The surface this minibinder covered on its target, a Fis family transcriptional regulator, centred on an exposed beta strand. Beside it ran a helix rich in charged side chains, and around it lay loops and the ends of the chain. Every structure and binding effect I describe came from computation, and none was measured at the bench.

The target sequence: MRKSDKKIENQIRDVLTEVCEDTLKGYEGFLWVTHTVKYSSFPQSLKIVCVFETDQDRANFLMGEDQFHVSTAIQKAFDKVGVQLKNVDKHISYDTKKNRE

The starting binder: MTLEELERLSPEDVEVTVYGDEDLNLSPEEAIRFLRFYYREEHGESSEDEELLRKARARRRLNFYIIPKGASEDDYFSVTITWPEGEEPESQ

In silico complex, binder last:
Amino acid sequence: MRKSDKKIENQIRDVLTEVCEDTLKGYEGFLWVTHTVKYSSFPQSLKIVCVFETDQDRANFLMGEDQFHVSTAIQKAFDKVGVQLKNVDKHISYDTKKNRE
Amino acid sequence: MTLEELERLSPEDVEVTVYGDEDLNLSPEEAIRFLRFYYREEHGESSEDEELLRKARARRRLNFYIIPKGASEDDYFSVTITWPEGEEPESQ
Repeated sequence: MRKSDKKIENQIRDVLTEVCEDTLKGYEGFLWVTHTVKYSSFPQSLKIVCVFETDQDRANFLMGEDQFHVSTAIQKAFDKVGVQLKNVDKHISYDTKKNRE
Repeated sequence: MTLEELERLSPEDVEVTVYGDEDLNLSPEEAIRFLRFYYREEHGESSEDEELLRKARARRRLNFYIIPKGASEDDYFSVTITWPEGEEPESQ
């Protein structure tokens, strides 16, 4: 792992920890956030997935204006650490925890 | 990498390395199992699984580096699960 890759990962962790605590944990059924990144193509390759406990919790979240609040929080948090995302919404998706037998 | 792609991983197809915390030294199988757990895939329980979950809970993060087989070491992906303070990852 390169030193520059570790810096990028620390920036993402700082952002998503803040957003998780300040914004996401307040939504009914929110469980965790996951990110994936290929450091050689950061920030374009960054994908963020917010995971909800049930399909109903996810649907309730998506019906309102809460997506805008999450997008704004993520954008603002990345701005604080000096990372610019051209279109933050392209980096974010919302999913439901799957129970596999 | 998407959640769906992650759910399809096999230990034979990837190399998994945990960086950023020396306390979580996982085999490829262990890392994939715990990542699938946080992404809704249930795994068999063992005493090692509970200890790894305890450490991940204390950090509120579980991080993996995945290298597809045949890829160069520069073509790895970082995958991280983060949950809010005071939440526990569920054991299955």

At the outset, the binder's third strand paired with that exposed strand, with binder S78, T80 and T82 making backbone hydrogen bonds to target V37, H35 and V33. Each variant was built on the best design so far, which I'll call the template.

With S78K, the binder likely ranked below the template. Serine 78 had hydrogen-bonded to target E9 and Y39 while resting against that tyrosine. The lysine variant could not be placed reliably, so I can only infer that a long side chain was crowded here, despite the opposite charge nearby.

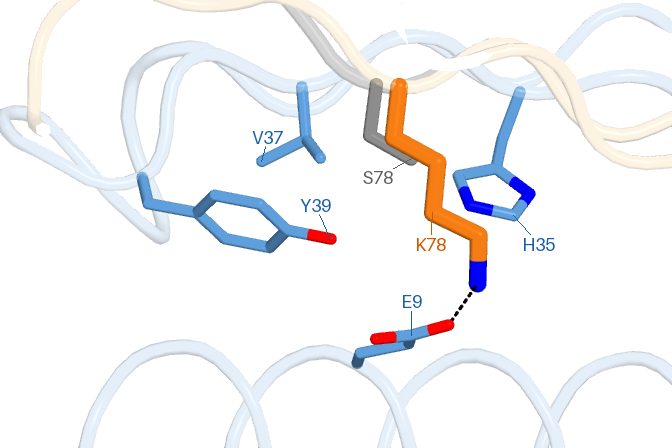
S78K beside target E9, H35, V37 and Y39, with the old side chain gray, the new one orange and target residues blue. In every panel, a dashed line is a polar contact in that particular model; the text follows the consensus of the predictions, so the two can differ.

Next came G44R, and the result was predicted to bind more tightly than the template. Neither glycine nor arginine at this loop position held a lasting contact with the target. The pose shifted, and binder E85 lost both a backbone hydrogen bond and a like-charge encounter with target E21. The contacts offered no clear explanation, but G44R entered the template.

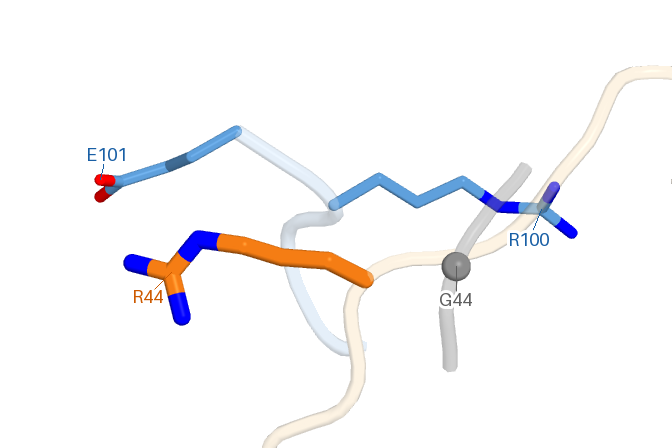
G44R near target R100 and E101, with the old binder laid onto the new pose.

The predicted binding verdict on D74W: steady. The loop aspartate had formed a salt bridge with target R2, whereas tryptophan lay against that arginine, and binder E85 returned to target E21. An aromatic ring can pair well with arginine, so perhaps one interaction paid for the other. The template kept its aspartate.

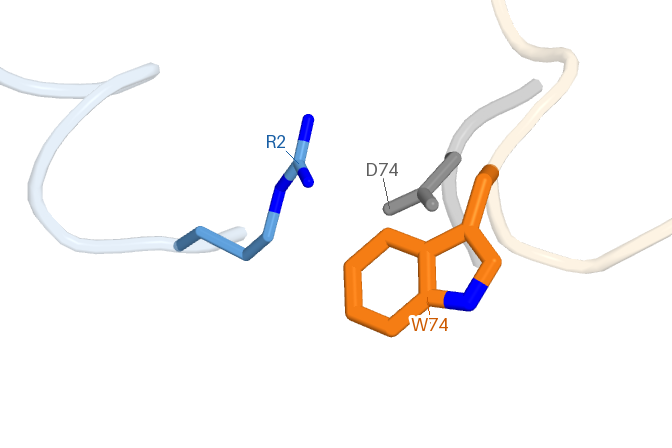
D74W beside target R2.

If I had to sum up the prediction for Y39T/D74E/S78A/T80E in a word, it'd be better. On the third strand, threonine 80 had hydrogen-bonded to target E9 and H35. Glutamate kept the backbone pairing and reached target R13 for a salt bridge, although it sat near the negative E9. Alanine 78 gave up the hydrogen bond to target Y39 but preserved the packing and backbone pairing.

Elsewhere, glutamate 74 retained the salt bridge to target R2 and added packing, while binder position 39, in the second helix, only grazed the target before and after. The new salt bridge was an appealing explanation, but this variant alone could not assign credit. All four substitutions were carried forward.

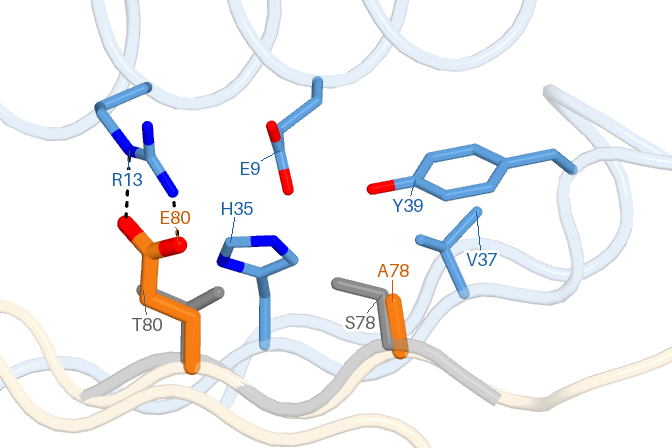
T80E and S78A among target E9, R13, H35, V37 and Y39.

With F77I/V79N/I81G/P84V, predicted binding fell far below the template's. The original residues had rested, in order, on target K38, T36, W32 and the patch of C20, K25 and F30. No dependable pose emerged afterwards. Asparagine and glycine are poor strand formers, so the pairing may have suffered along with the packing.

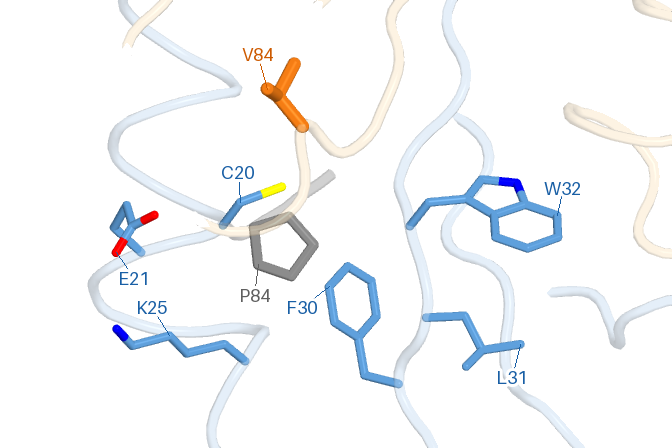
P84V near target C20, K25 and F30, with the variant laid onto the earlier pose.

It was R61L/A78L/E80Y/P84A that was evaluated next, and it was modelled as a far looser binder. Binder R61, on the second strand, had leaned on target R13, the salt-bridge partner of binder E80. Binder A78 had touched target Y39, and P84 target K25 and F30. Lost charge pairing and added bulk were plausible causes, but without a trustworthy pose I couldn't separate them.

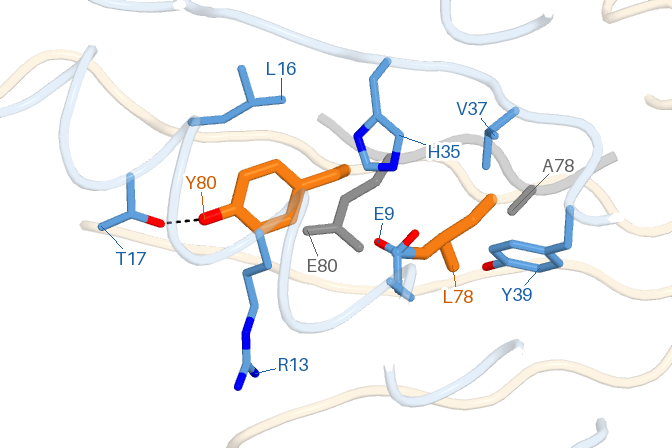
E80Y and A78L with target E9, R13, H35, V37 and Y39.

The computed verdict on R40G: greatly improved. This arginine, just past the binder's second helix, had only brushed target D95. Glycine made a backbone hydrogen bond to target K98. Meanwhile, binder Y38 gained a backbone hydrogen bond to target W32, binder H43 settled against target N99, and binder Y19 against target M1. Glycine's flexibility, or the removal of a positive charge near the target's basic tail, may have allowed a closer fit. This became the template.

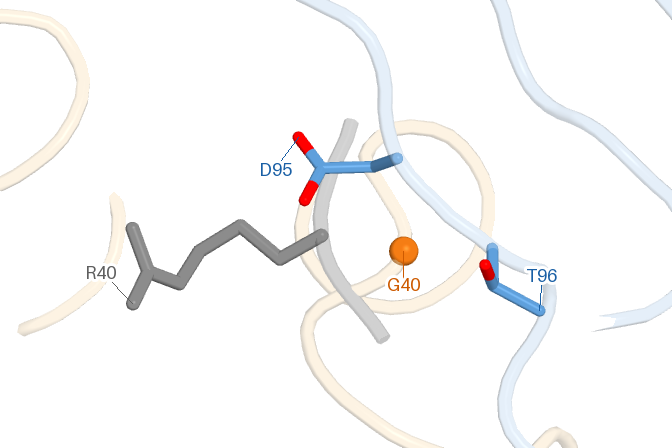
R40G near target D95 and T96, with the old binder laid onto the new pose.

Summed up briefly, the prediction for L35P/Y38P/H43Y/R61H was much worse. Binder Y38 had packed against target W32 and T34, with backbone hydrogen bonds to both, and binder L35 had skimmed target T36. Neither proline kept a steady contact. Tyrosine 43 largely let go of the target's tail, though histidine 61 stayed on target R13 and hydrogen-bonded to T17. The prolines probably distorted the second helix, since neighbouring binder F37 lost its packing too.

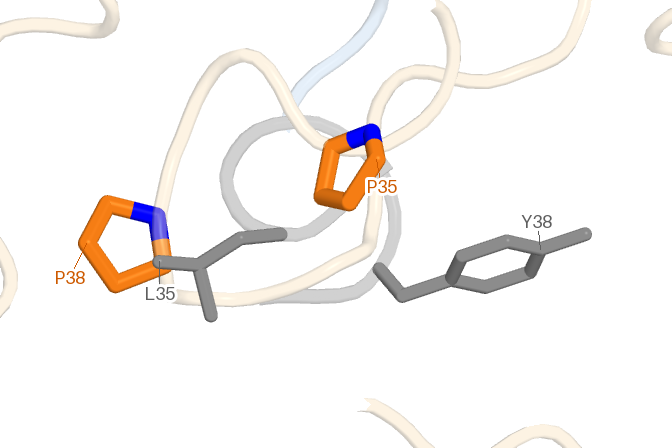
Y38P and L35P, with the old binder laid onto the new pose and no target residue close enough to draw.

With L3H/F37D/H43F/R61E, the binder likely ranked far below the template. Glutamate 61 turned a like-charge approach to target R13 into a salt bridge, and histidine 3, in the first helix, added a hydrogen bond to target T36. But position 37 left target W32 and K97 for K98, position 43 lost the tail, and binder Y38 came off W32. Those losses apparently outweighed the new polar contacts.

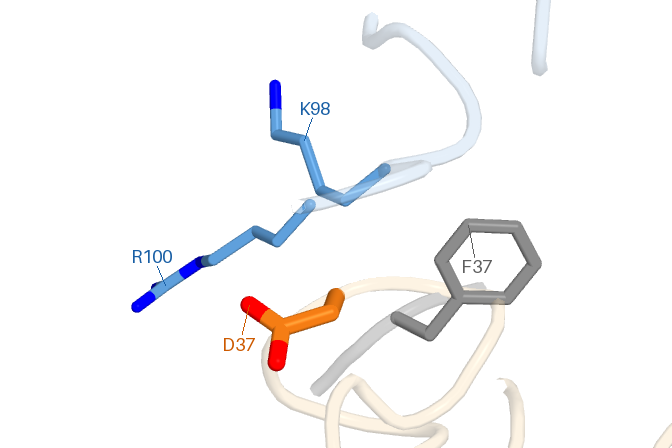
F37D near target K98 and R100, with the old binder laid onto the new pose.

Then N63P was evaluated, giving a looser predicted binder than the template. Both residues at this second-strand position scarcely reached target R13. Contacts moved elsewhere: binder Y65 lost its hydrogen bond to target E9 and binder I81 its packing on target T34, while other packing appeared. Proline lacks a backbone amide hydrogen, so it may have acted indirectly by disturbing the binder's sheet.

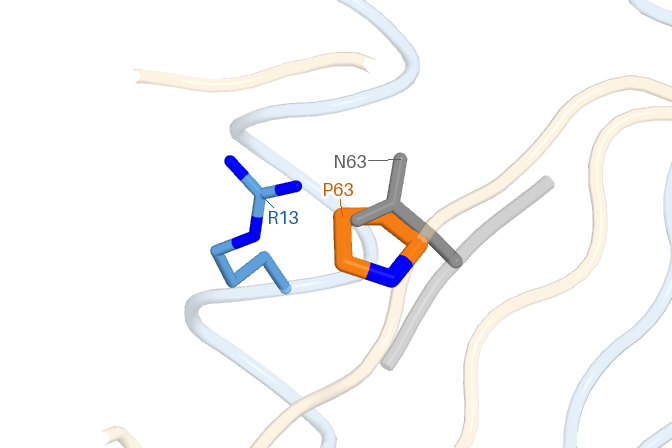
N63P beside target R13.

The predicted verdict on N63Y/Y65H/I81S/P84Y: worsened. Tyrosine 63 reached target M1, E9 and Y39, and tyrosine 84 added backbone pairing with target L31. However, histidine 65 lost the bond to target E9, serine 81 hydrogen-bonded to target T34 but abandoned W32, and binder Y38 lost its backbone bonds. New contacts at the edges seemed a poor trade for those established ones.

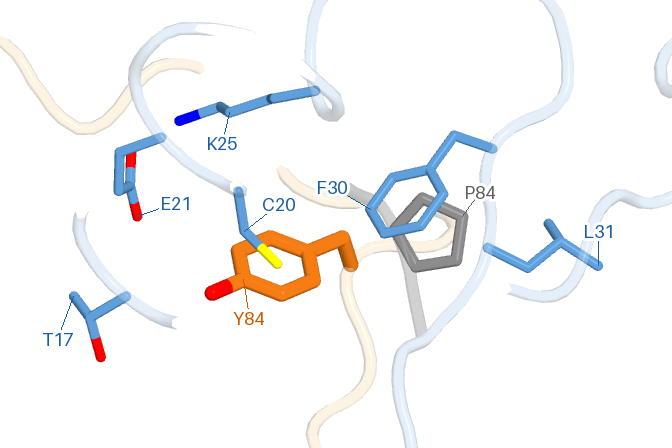
P84Y near target C20, K25, F30 and L31, with the old binder laid onto the new pose.

My short summary of G40D/R61Y/Y76A/E80Y would be far worse predicted binding. In the template, G40 had bonded to target K98, R61 and E80 had met target R13, and Y76 had touched target M1 and Y39 while hydrogen-bonding to D5. With all these sites altered, the variant found no convincing placement, and no single substitution could take the blame.

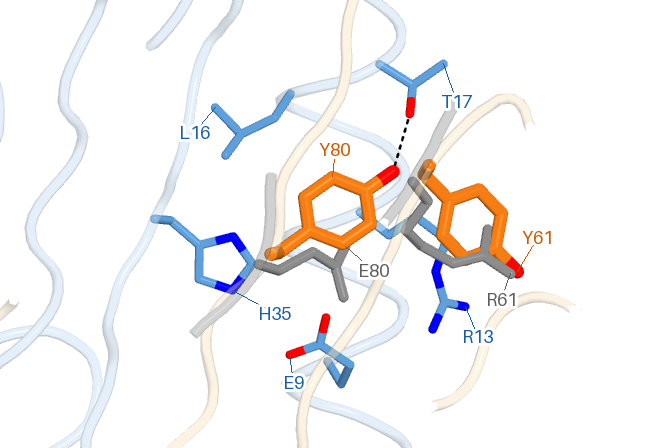
E80Y and R61Y among target E9, R13, L16, T17 and H35.

With E80T, the binder was expected to rank far below the template. This lone reversion restored threonine's hydrogen bonds to target E9 and H35 and kept the backbone pairing, but gave up the salt bridge and packing with target R13. Here the value of glutamate 80 was isolated, and I inferred that reaching R13 mattered more than escaping the like charge of E9.

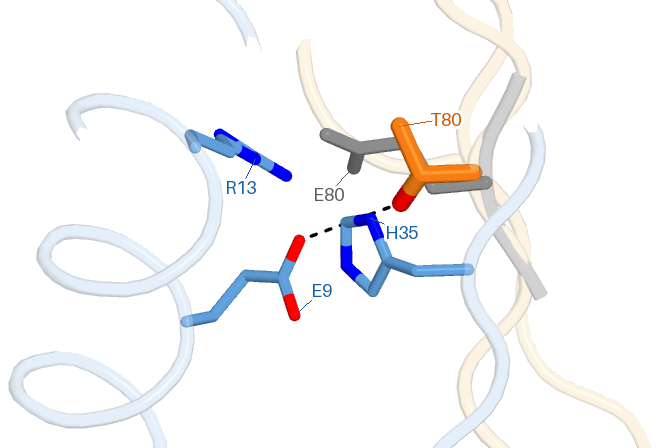
E80T beside target E9, R13 and H35.

When E80S was evaluated, it came out as a much looser binder in the model. Serine also held the backbone pairing and packing with target H35, but fell short of R13. Farther away, binder G40 lost its bond to target K98. A small polar side chain was apparently no substitute for a long acidic one.

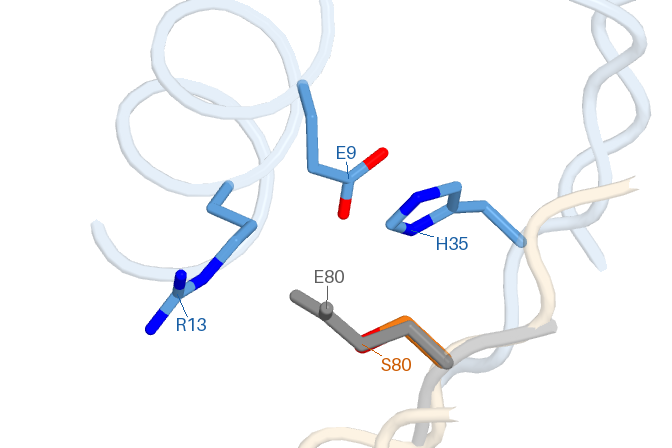
E80S beside target E9, R13 and H35.

The computed verdict on E80Y: sharply worsened. Tyrosine spread across target R13, L16, V33 and H35, but the salt bridge disappeared, its backbone partner switched from target H35 to V33, and the binder adopted a different pose. Like threonine and serine, it lacked the negative charge that this site seemed to reward.

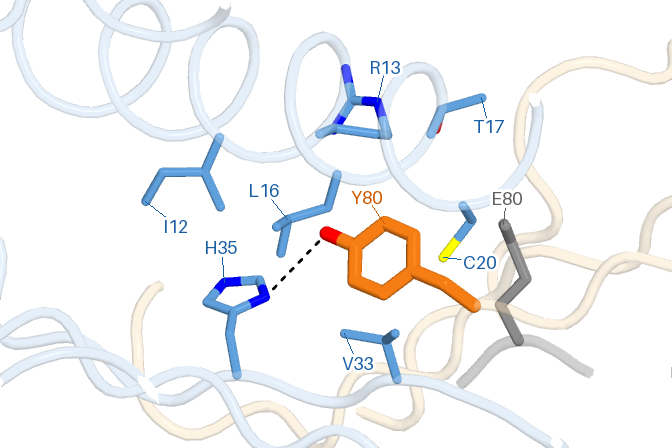
E80Y among target R13, L16, V33 and H35, with the old binder laid onto the new pose.

If I had to sum up G40Y/H43D/E74T/D75Y, I'd say it was predicted to be much worse. Binder G40 and H43 had held the target's tail from K98 to R100, while binder E74 had paired with target R2 and D75 had hydrogen-bonded to target S40. No reliable complex was obtained, perhaps because both binder loops lost their footing together.

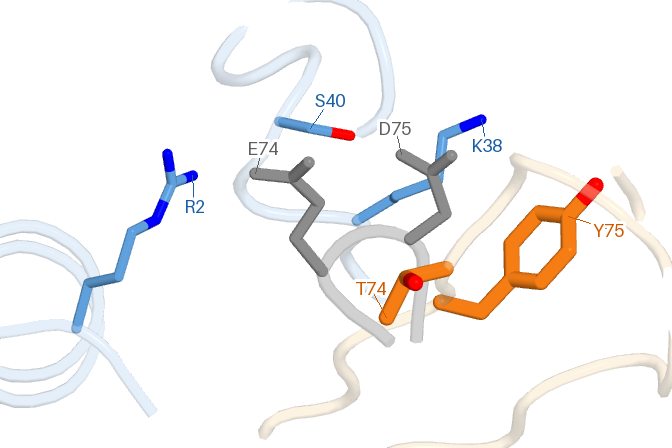
E74T and D75Y near target R2, K38 and S40, with the variant laid onto the earlier pose.

With T82D, the binder likely stood far below the template. Both residues paired with the backbone of target V33, but only threonine rested against target C20. Binder T39 also came off target T34. Threonine's branched side chain suits a strand, whereas aspartate favors strands less and may have brought a costly charge to a rather nonpolar spot.

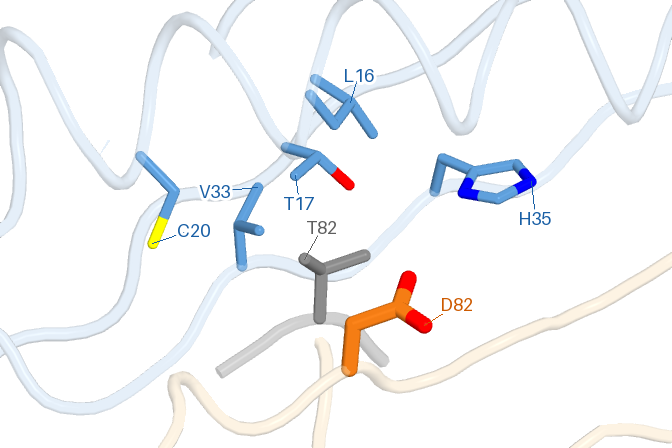
T82D among target L16, T17, C20, V33 and H35.

It was Y19R/L35A/R60H/I81Y that came under evaluation next, and predicted binding was far looser. Arginine 19 stayed on target M1 and gained a salt bridge to target E9, but approached the positive R13. Histidine 60 lost the salt bridge to target E21, and alanine 35 a faint touch on target T36. Tyrosine 81 still covered target W32 and T34, yet the pose shifted and binder Y38 lost its backbone bonds to them. The larger ring may have displaced the second helix, though that effect was never isolated.

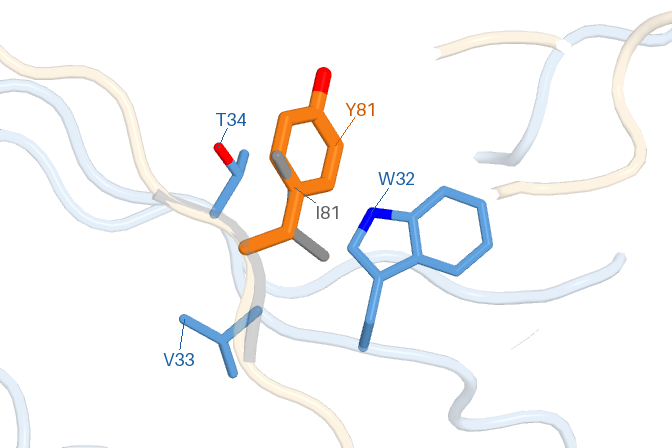
I81Y beside target W32, V33 and T34.

The best design overall was therefore Y39T/R40G/G44R/D74E/S78A/T80E. It was predicted to bind far better than the starting binder, with a confidently modelled interface.

Its sequence: MTLEELERLSPEDVEVTVYGDEDLNLSPEEAIRFLRFYTGEEHRESSEDEELLRKARARRRLNFYIIPKGASEEDYFAVEITWPEGEEPESQ

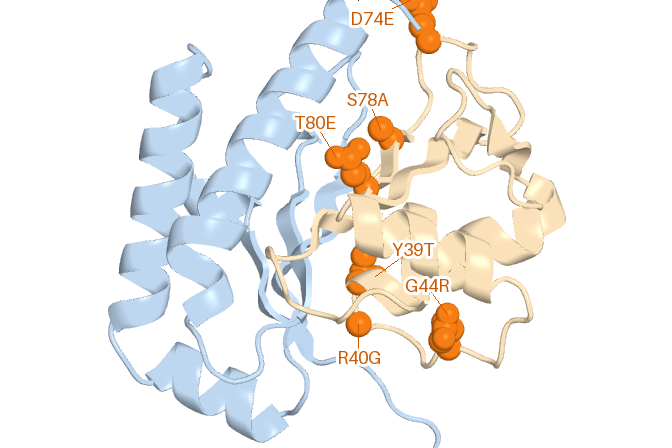
The whole final complex, with the target pale blue, the binder pale orange and side chains that differ from the start as orange spheres.

So what did this target want? The predictions favored a binder strand paired through positions 78, 80 and 82 with target V37, H35 and V33. They preferred a small residue at 78, glutamate at 80 to reach target R13, and threonine at 82 against target C20. They also favored glycine at binder position 40, beside the target's tail, and arginine at 44, for reasons that remained unclear.

Grouped substitutions gave less direct support for keeping binder F37, Y38 and I81 as hydrophobic cover for target W32, binder H43 on the tail, and binder R60 opposite target E21. Binder position 74 was more forgiving, accepting an acid or tryptophan against target R2. What the predictions discouraged was bulk at 78, a neutral residue at 80, aspartate at 82, proline in the second helix or second strand, and new contacts bought at the expense of the packing around target W32.